Side-chain changes in a nanobody against a Sporolactobacillus acetyltransferase

Target sequence: MKQVEIISGGPELLDIVEPLWAKLNEYHKKRSTHFSHKFEQLTFEKRKQNLLKEACDVTINLIVDQTNNAYVGYCICTVNKEKQGEIDSLFIENEYRKYGLGAELINRSITWLENYQAQTIVIGVSEGNEHALDFYQKFGFYKRRYILERE

Starting nanobody: QVQLVESGGGLVQPGGSLRLSCAASGFTSNIRTMAWFRQAPGKEREGVSWLDSRNGITTYVDSVKDRFTISRHNANNTVYLQMNMLKPEDTAIYYCAALVSFPRGGSDIFSPYWGQGTQVTVSS

The predicted pose of the binder on its target:
Amino acid sequence: MKQVEIISGGPELLDIVEPLWAKLNEYHKKRSTHFSHKFEQLTFEKRKQNLLKEACDVTINLIVDQTNNAYVGYCICTVNKEKQGEIDSLFIENEYRKYGLGAELINRSITWLENYQAQTIVIGVSEGNEHALDFYQKFGFYKRRYILERE
Amino acid sequence: QVQLVESGGGLVQPGGSLRLSCAASGFTSNIRTMAWFRQAPGKEREGVSWLDSRNGITTYVDSVKDRFTISRHNANNTVYLQMNMLKPEDTAIYYCAALVSFPRGGSDIFSPYWGQGTQVTVSS
Repeated sequence: MKQVEIISGGPELLDIVEPLWAKLNEYHKKRSTHFSHKFEQLTFEKRKQNLLKEACDVTINLIVDQTNNAYVGYCICTVNKEKQGEIDSLFIENEYRKYGLGAELINRSITWLENYQAQTIVIGVSEGNEHALDFYQKFGFYKRRYILERE
Repeated sequence: QVQLVESGGGLVQPGGSLRLSCAASGFTSNIRTMAWFRQAPGKEREGVSWLDSRNGITTYVDSVKDRFTISRHNANNTVYLQMNMLKPEDTAIYYCAALVSFPRGGSDIFSPYWGQGTQVTVSS
């Protein structure tokens, strides 16, 4: 693994996230059995507009490879008017996984939300990505309910 | 800088056990993750197990889950890998690794550090 930097900022960093988000969206599309068409139709502009419409505040953590200044991972975290916190999305390039950076991003997001005095902290897990549930459980996230959508 | 020294490797029969140790020195308070990696002959180095220094969360690859345990002695800078029910495919050089954080203005730099490795051979 190469030396990396984690930088933090607000919504001004959203456009930097777009190429990484596109990779995450493609991953979800390929893994979805029943809802891949929703990922095909989703654009980052639409995602960004919805996020900014609902969020009272946003933090973005970016992972930057120090050898080539490439952006190789991110986490978007939001809080709304009702102080409901969400870890909106998280992606790390495959070559930078398995070195503890995912845990670092989650820990930073939780710390930010706790300092914001969020009343709840949630993560949505897409159909097809259920293996991530074990990872999130290590940080105290548990399944509370299932939302089922008719195709 | 961080220095990592592995020990405890050796020759063992299938089904046997070994415990690896990794002693860390230097700027150890900045270690965010301690990990074990391994490299089998002719293969790429792969991650095996991770321990988060702040909250103690442990992670394992599927091939060693329930057979290997990563742990840390109290307030010291030594991490262990207990390897049980060893198989010939576990034969490799085992490397200790640390992901170390250094603050830089509004950000943090994360640097990986590696030990020299210790050989584990599982052979009938």

The site covers the target's N-terminal segment (Met1 to Ile7, mostly strand), loop residues Gln66 and Lys98 to Gly100, and helical residues from Leu101 to Arg108 and around Lys138 and Phe139. The nanobody's CDR3 runs along the strand, while CDR1 and CDR2 face the helices and the Lys98 loop. Numbering is sequential along each chain, not by an antibody scheme.

All structures and binding outcomes here are computed, not measured. Each design is compared with the template, the best version so far, which initially is the starting nanobody.

1. Ser107 to Tyr and Asp108 to Trp, both in CDR3, are predicted to impair binding severely. In the template, Ser107 hydrogen-bonds to target Glu5 and Asp108 forms a salt bridge with target Arg108. The variant has no reliable bound structure. Added bulk or the lost charge could be responsible, and the two changes cannot be separated.

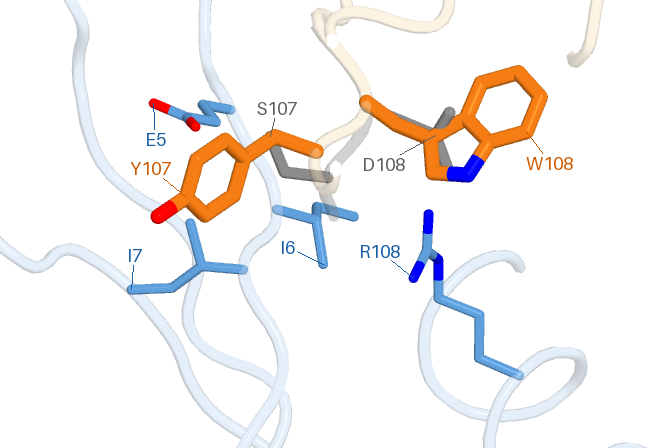
Ser107 to Tyr and Asp108 to Trp near target Glu5, Ile6, Ile7 and Arg108, with old side chains gray, new ones orange and target residues blue. Only one of the repeated predictions is pictured each time, with dashes for its possible hydrogen bonds; the text follows the consensus of the predictions, so the two can differ.

2. With Leu99 to Glu in CDR3, the design ranks far worse. Leucine rests against target Met1, Tyr99 and Leu101, and with glutamate the complex cannot be modelled with confidence. Burying a carboxylate in this largely nonpolar patch probably costs hydration without offering a charged partner.

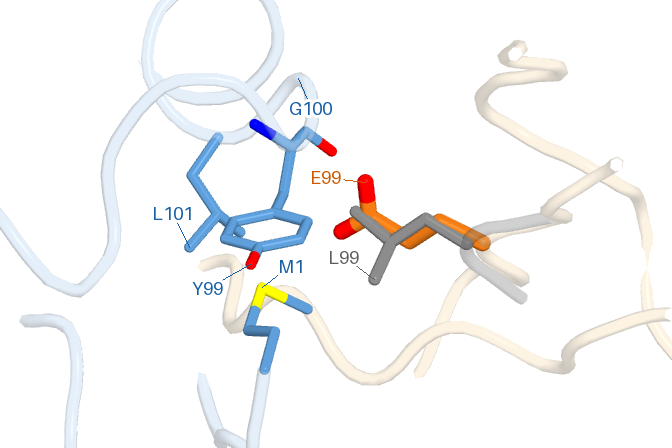
Leu99 to Glu, overlaid on the template's pose, near target Met1, Tyr99, Gly100 and Leu101.

3. Ile109 to Ala in CDR3 leaves predicted binding about the same. Isoleucine touches target Gln3, Glu5 and Gln66, whereas alanine reaches only Gln3. Nonpolar contact with these polar side chains appears to be worth little. The template keeps isoleucine.

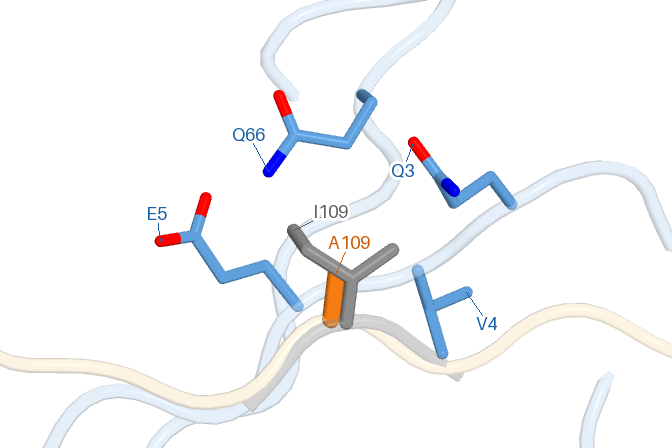
Ile109 to Ala beside target Gln3, Val4, Glu5 and Gln66.

4. After Ser107 to Val, the design ranks level with the template. Valine still touches target Glu5 but loses serine's hydrogen bond to it and the contact with Ile7. Elsewhere, nanobody Lys65 pairs with target Asp134, and nanobody Phe110 meets target Leu101. Either the hydrogen bond is minor or these gains offset it. Serine stays.

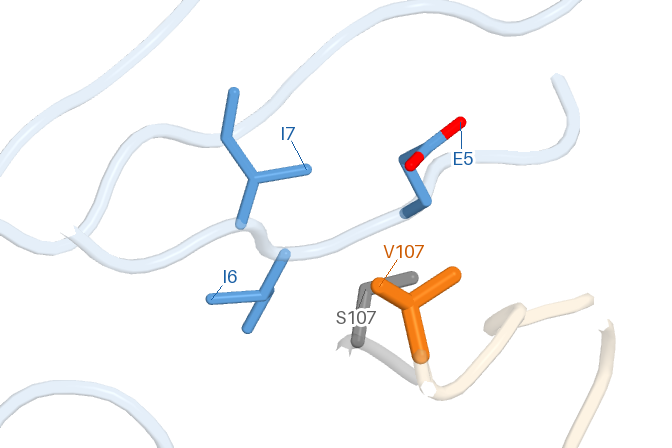
Ser107 to Val beside target Glu5, Ile6 and Ile7.

5. Asp108 to Glu is predicted to boost binding. Both residues make a backbone hydrogen bond with target Ile6 and a salt bridge with target Arg108. The extra methylene may give that bridge better geometry, despite bringing the negative charge near target Glu104. Nanobody Arg104 also gains a hydrogen bond to target Gln66. This design becomes the template.

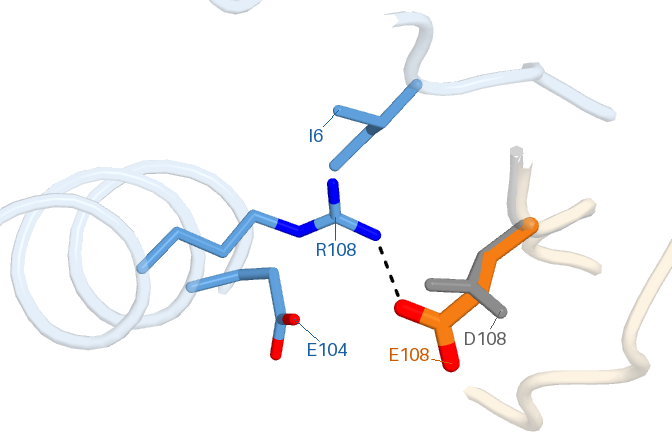
Asp108 to Glu with target Ile6, Glu104 and Arg108.

6. Arg32 to Trp in CDR1, together with Ser111 to Gly in CDR3, comes out far behind in the prediction. The template's Arg32 forms a salt bridge with target Glu104, and its Ser111 hydrogen-bonds to target Gln3. Neither replacement can do the same, and no dependable pose emerges. Glycine may also loosen the loop, but the blame cannot be divided.

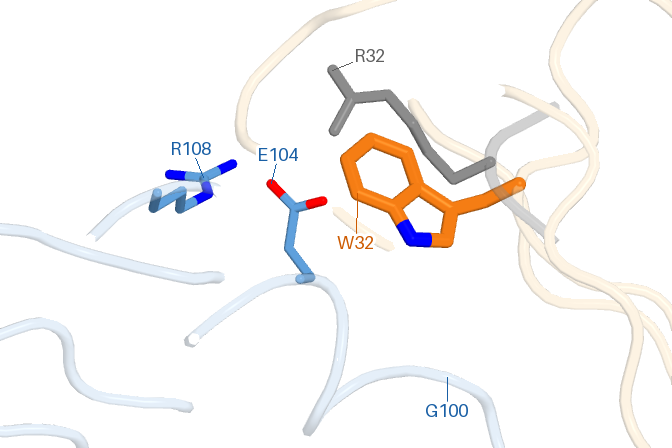
Arg32 to Trp near target Gly100, Glu104 and Arg108.

7. When Phe110 changes to Trp in CDR3, the modelled interaction gets much weaker. Phenylalanine lies against target Ile6 and Glu104, between strand and helix, with its backbone bonded to Val4. Tryptophan retains all this and adds packing against Val4 and Leu101. The contacts do not explain the drop, though the larger ring may strain a snug fit.

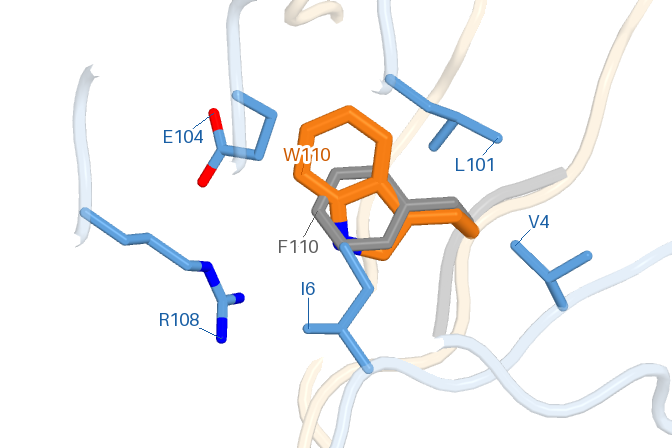
Phe110 to Trp among target Val4, Ile6, Leu101, Glu104 and Arg108.

8. Phe110 to Ile is predicted to diminish binding. Isoleucine keeps the backbone bond and touches target Val4 and Ile6, but no longer reaches Glu104 on the helix. Taken with the tryptophan result, this suggests a space matched to the size and flat shape of a phenyl ring.

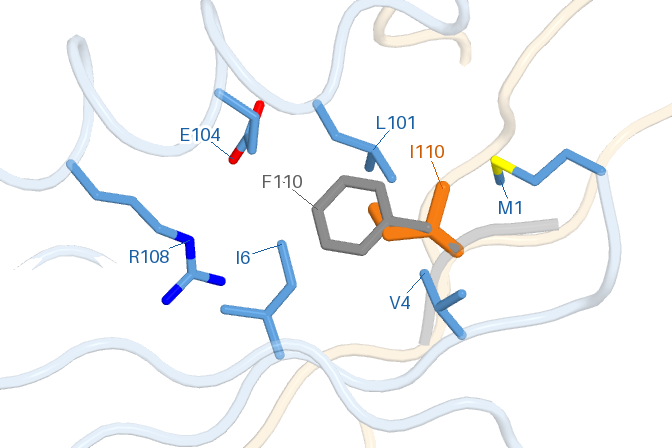
Phe110 to Ile among target Met1, Val4, Ile6, Leu101, Glu104 and Arg108.

9. Arg54 to Asn in CDR2 makes little difference to the ranking. Arginine's salt bridge to target Glu104 disappears, and asparagine finds no consistent partner. The bridge seems dispensable, perhaps because nanobody Arg32 already pairs with the same glutamate. The template is unchanged.

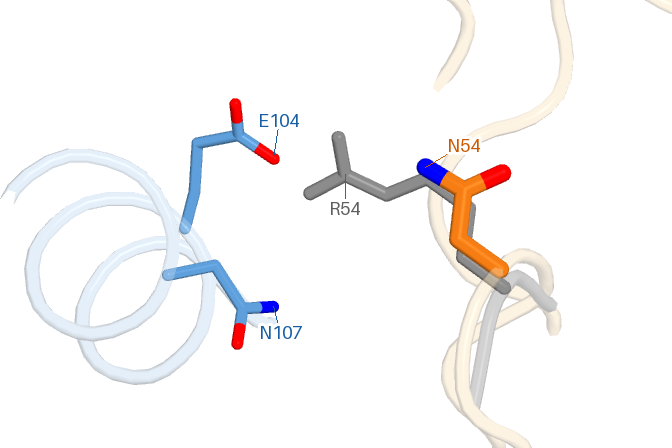
Arg54 to Asn near target Glu104 and Asn107.

10. Combining Arg54 to Leu with Ser111 to Lys is predicted to improve binding. Leucine gives up the Glu104 bridge and only grazes target Asn107, while lysine lies against target Gln3 in place of serine's hydrogen bond.

Neighbors shift too. Nanobody Phe37 moves from target Tyr99 to Lys98, nanobody Pro112 gains target Gln3, and nanobody Trp114 gains target Met1. The contacts from nanobody Leu99 to Met1 and nanobody Arg104 to Gln66 are lost. Nothing here assigns the gain to one change, and both enter the template.

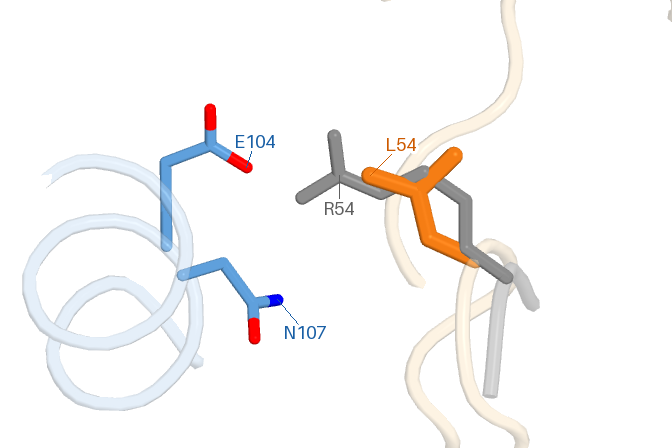
Arg54 to Leu near target Glu104 and Asn107.

11. Ile57 to Arg in CDR2 ranks much worse. Isoleucine nestles against target Lys138 and Phe139. Arginine keeps both contacts and adds a hydrogen bond to the Lys138 backbone, while nanobody Phe37 regains target Tyr99. A positive charge beside lysine and a phenyl ring plausibly costs more than the new bond returns.

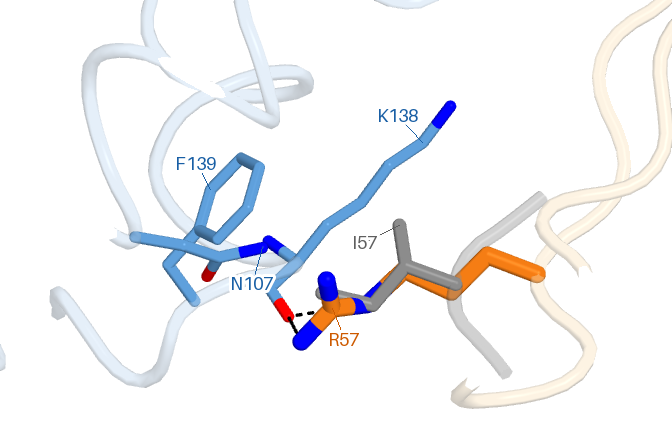
Ile57 to Arg beside target Asn107, Lys138 and Phe139.

12. The modelled interaction gets far weaker with Glu108 to Tyr. The backbone bond to target Ile6 survives, and nanobody Phe37 again touches target Tyr99, but the salt bridge to target Arg108 is gone. Relieving the like-charge approach to target Glu104 does not compensate, which points to the bridge as the more important effect.

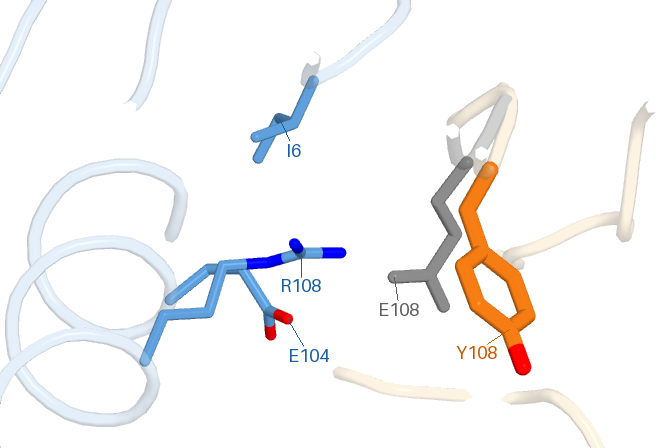
Glu108 to Tyr with target Ile6, Glu104 and Arg108.

13. Pro112 to Phe in CDR3 comes out far ahead in the prediction. Proline touches target Met1, Lys2 and Gln3. Phenylalanine keeps Met1 and trades the two polar neighbors for target Tyr99, while nanobody Trp114 loses its Met1 contact. The ring probably covers the methionine and tyrosine surface better than proline can. This is the new template.

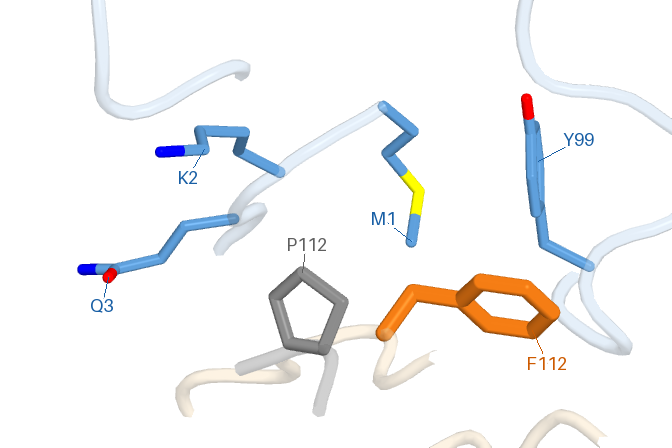
Pro112 to Phe among target Met1, Lys2, Gln3 and Tyr99.

14. Ile109 to Val has essentially no effect on predicted binding. Valine touches the same target residues, Gln3, Glu5 and Gln66. As with alanine, shortening this side chain seems to cost little. Isoleucine is retained.

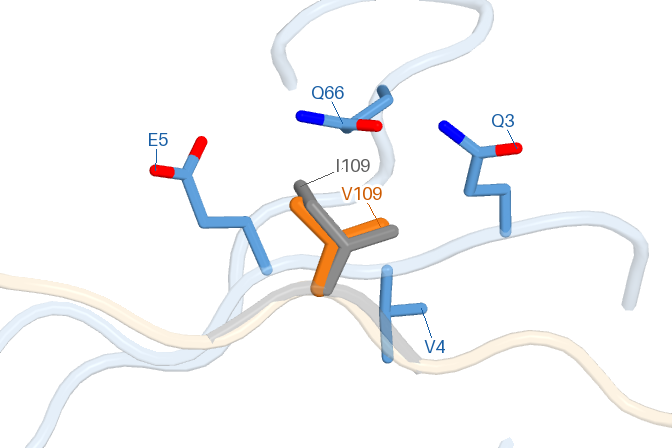
Ile109 to Val beside target Gln3, Val4, Glu5 and Gln66.

15. With Lys111 to Val, the design ranks about even with the template. Both side chains lie against target Gln3, so lysine's length and charge appear unnecessary for this contact. Lysine remains in the template.

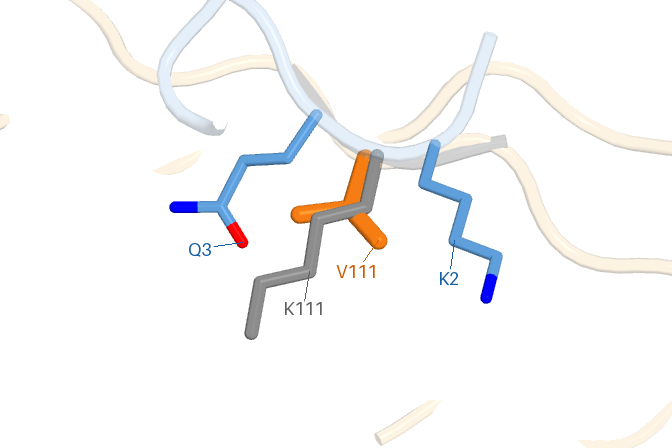
Lys111 to Val beside target Lys2 and Gln3.

16. Trp50 to Ser in CDR2, paired with Phe110 to Lys, is predicted to diminish binding sharply. Trp50 lies along target Lys98 and hydrogen-bonds to its backbone, while Phe110 contacts target Val4, Ile6 and Glu104. The variant yields no trustworthy pose. Removing the indole or putting a charge against nonpolar strand residues could each do harm, but their shares are unknown.

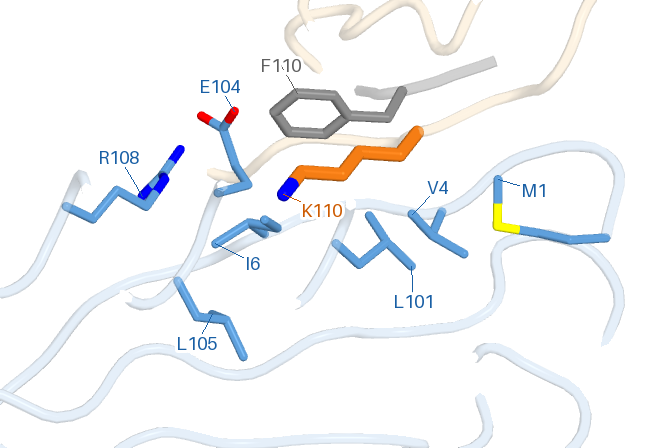
Phe110 to Lys, overlaid on the template's pose, near target Met1, Val4, Ile6, Leu101, Glu104, Leu105 and Arg108.

17. For Asn55 to Asp in CDR2, the ranking is far worse. Asparagine hydrogen-bonds to target Asn107 in the template, but aspartate hardly reaches it, and nanobody Phe37 loses target Lys98. Aspartate lacks the amide's hydrogen-bond donor and adds a charge close to nanobody Asp52, either of which could unsettle this polar contact.

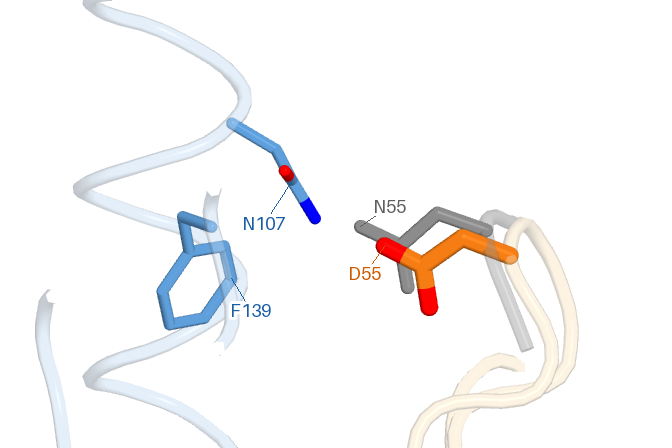
Asn55 to Asp near target Asn107 and Phe139.

The best design overall is design 13, which carries Arg54 to Leu, Asp108 to Glu, Ser111 to Lys and Pro112 to Phe. It ranks far better than the starting nanobody, and its interface is predicted with confidence.

Final nanobody: QVQLVESGGGLVQPGGSLRLSCAASGFTSNIRTMAWFRQAPGKEREGVSWLDSLNGITTYVDSVKDRFTISRHNANNTVYLQMNMLKPEDTAIYYCAALVSFPRGGSEIFKFYWGQGTQVTVSS

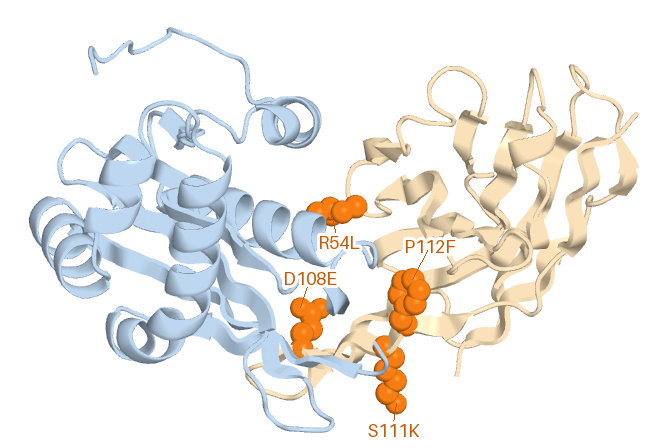
The final complex, with the target pale blue, the nanobody pale orange and the side chains that differ from the start as orange spheres.

The predictions favor a CDR3 that pairs with the target strand through backbone bonds from nanobody positions 108 and 110. Position 108 wants an acid facing target Arg108, preferably glutamate. Phenylalanine is favored at 110, between strand and helix, and at 112, against target Met1 and Tyr99. Nanobody Leu99 and Ile57 suit their largely nonpolar surroundings, and neutral Asn55 suits target Asn107.

Nanobody Arg32 and Trp50 keep their contacts with target Glu104 and Lys98, but they are only changed alongside other residues, so their individual value is uncertain. Nanobody positions 54, 107, 109 and 111 accept several modest substitutions.

On these predictions, the things to avoid in the nanobody are an acid at 55 or 99, arginine at 57, an aromatic in place of the acid at 108, and a larger ring or a branched side chain at 110. Extra contacts alone are a poor guide, since fit and charge appear to matter more.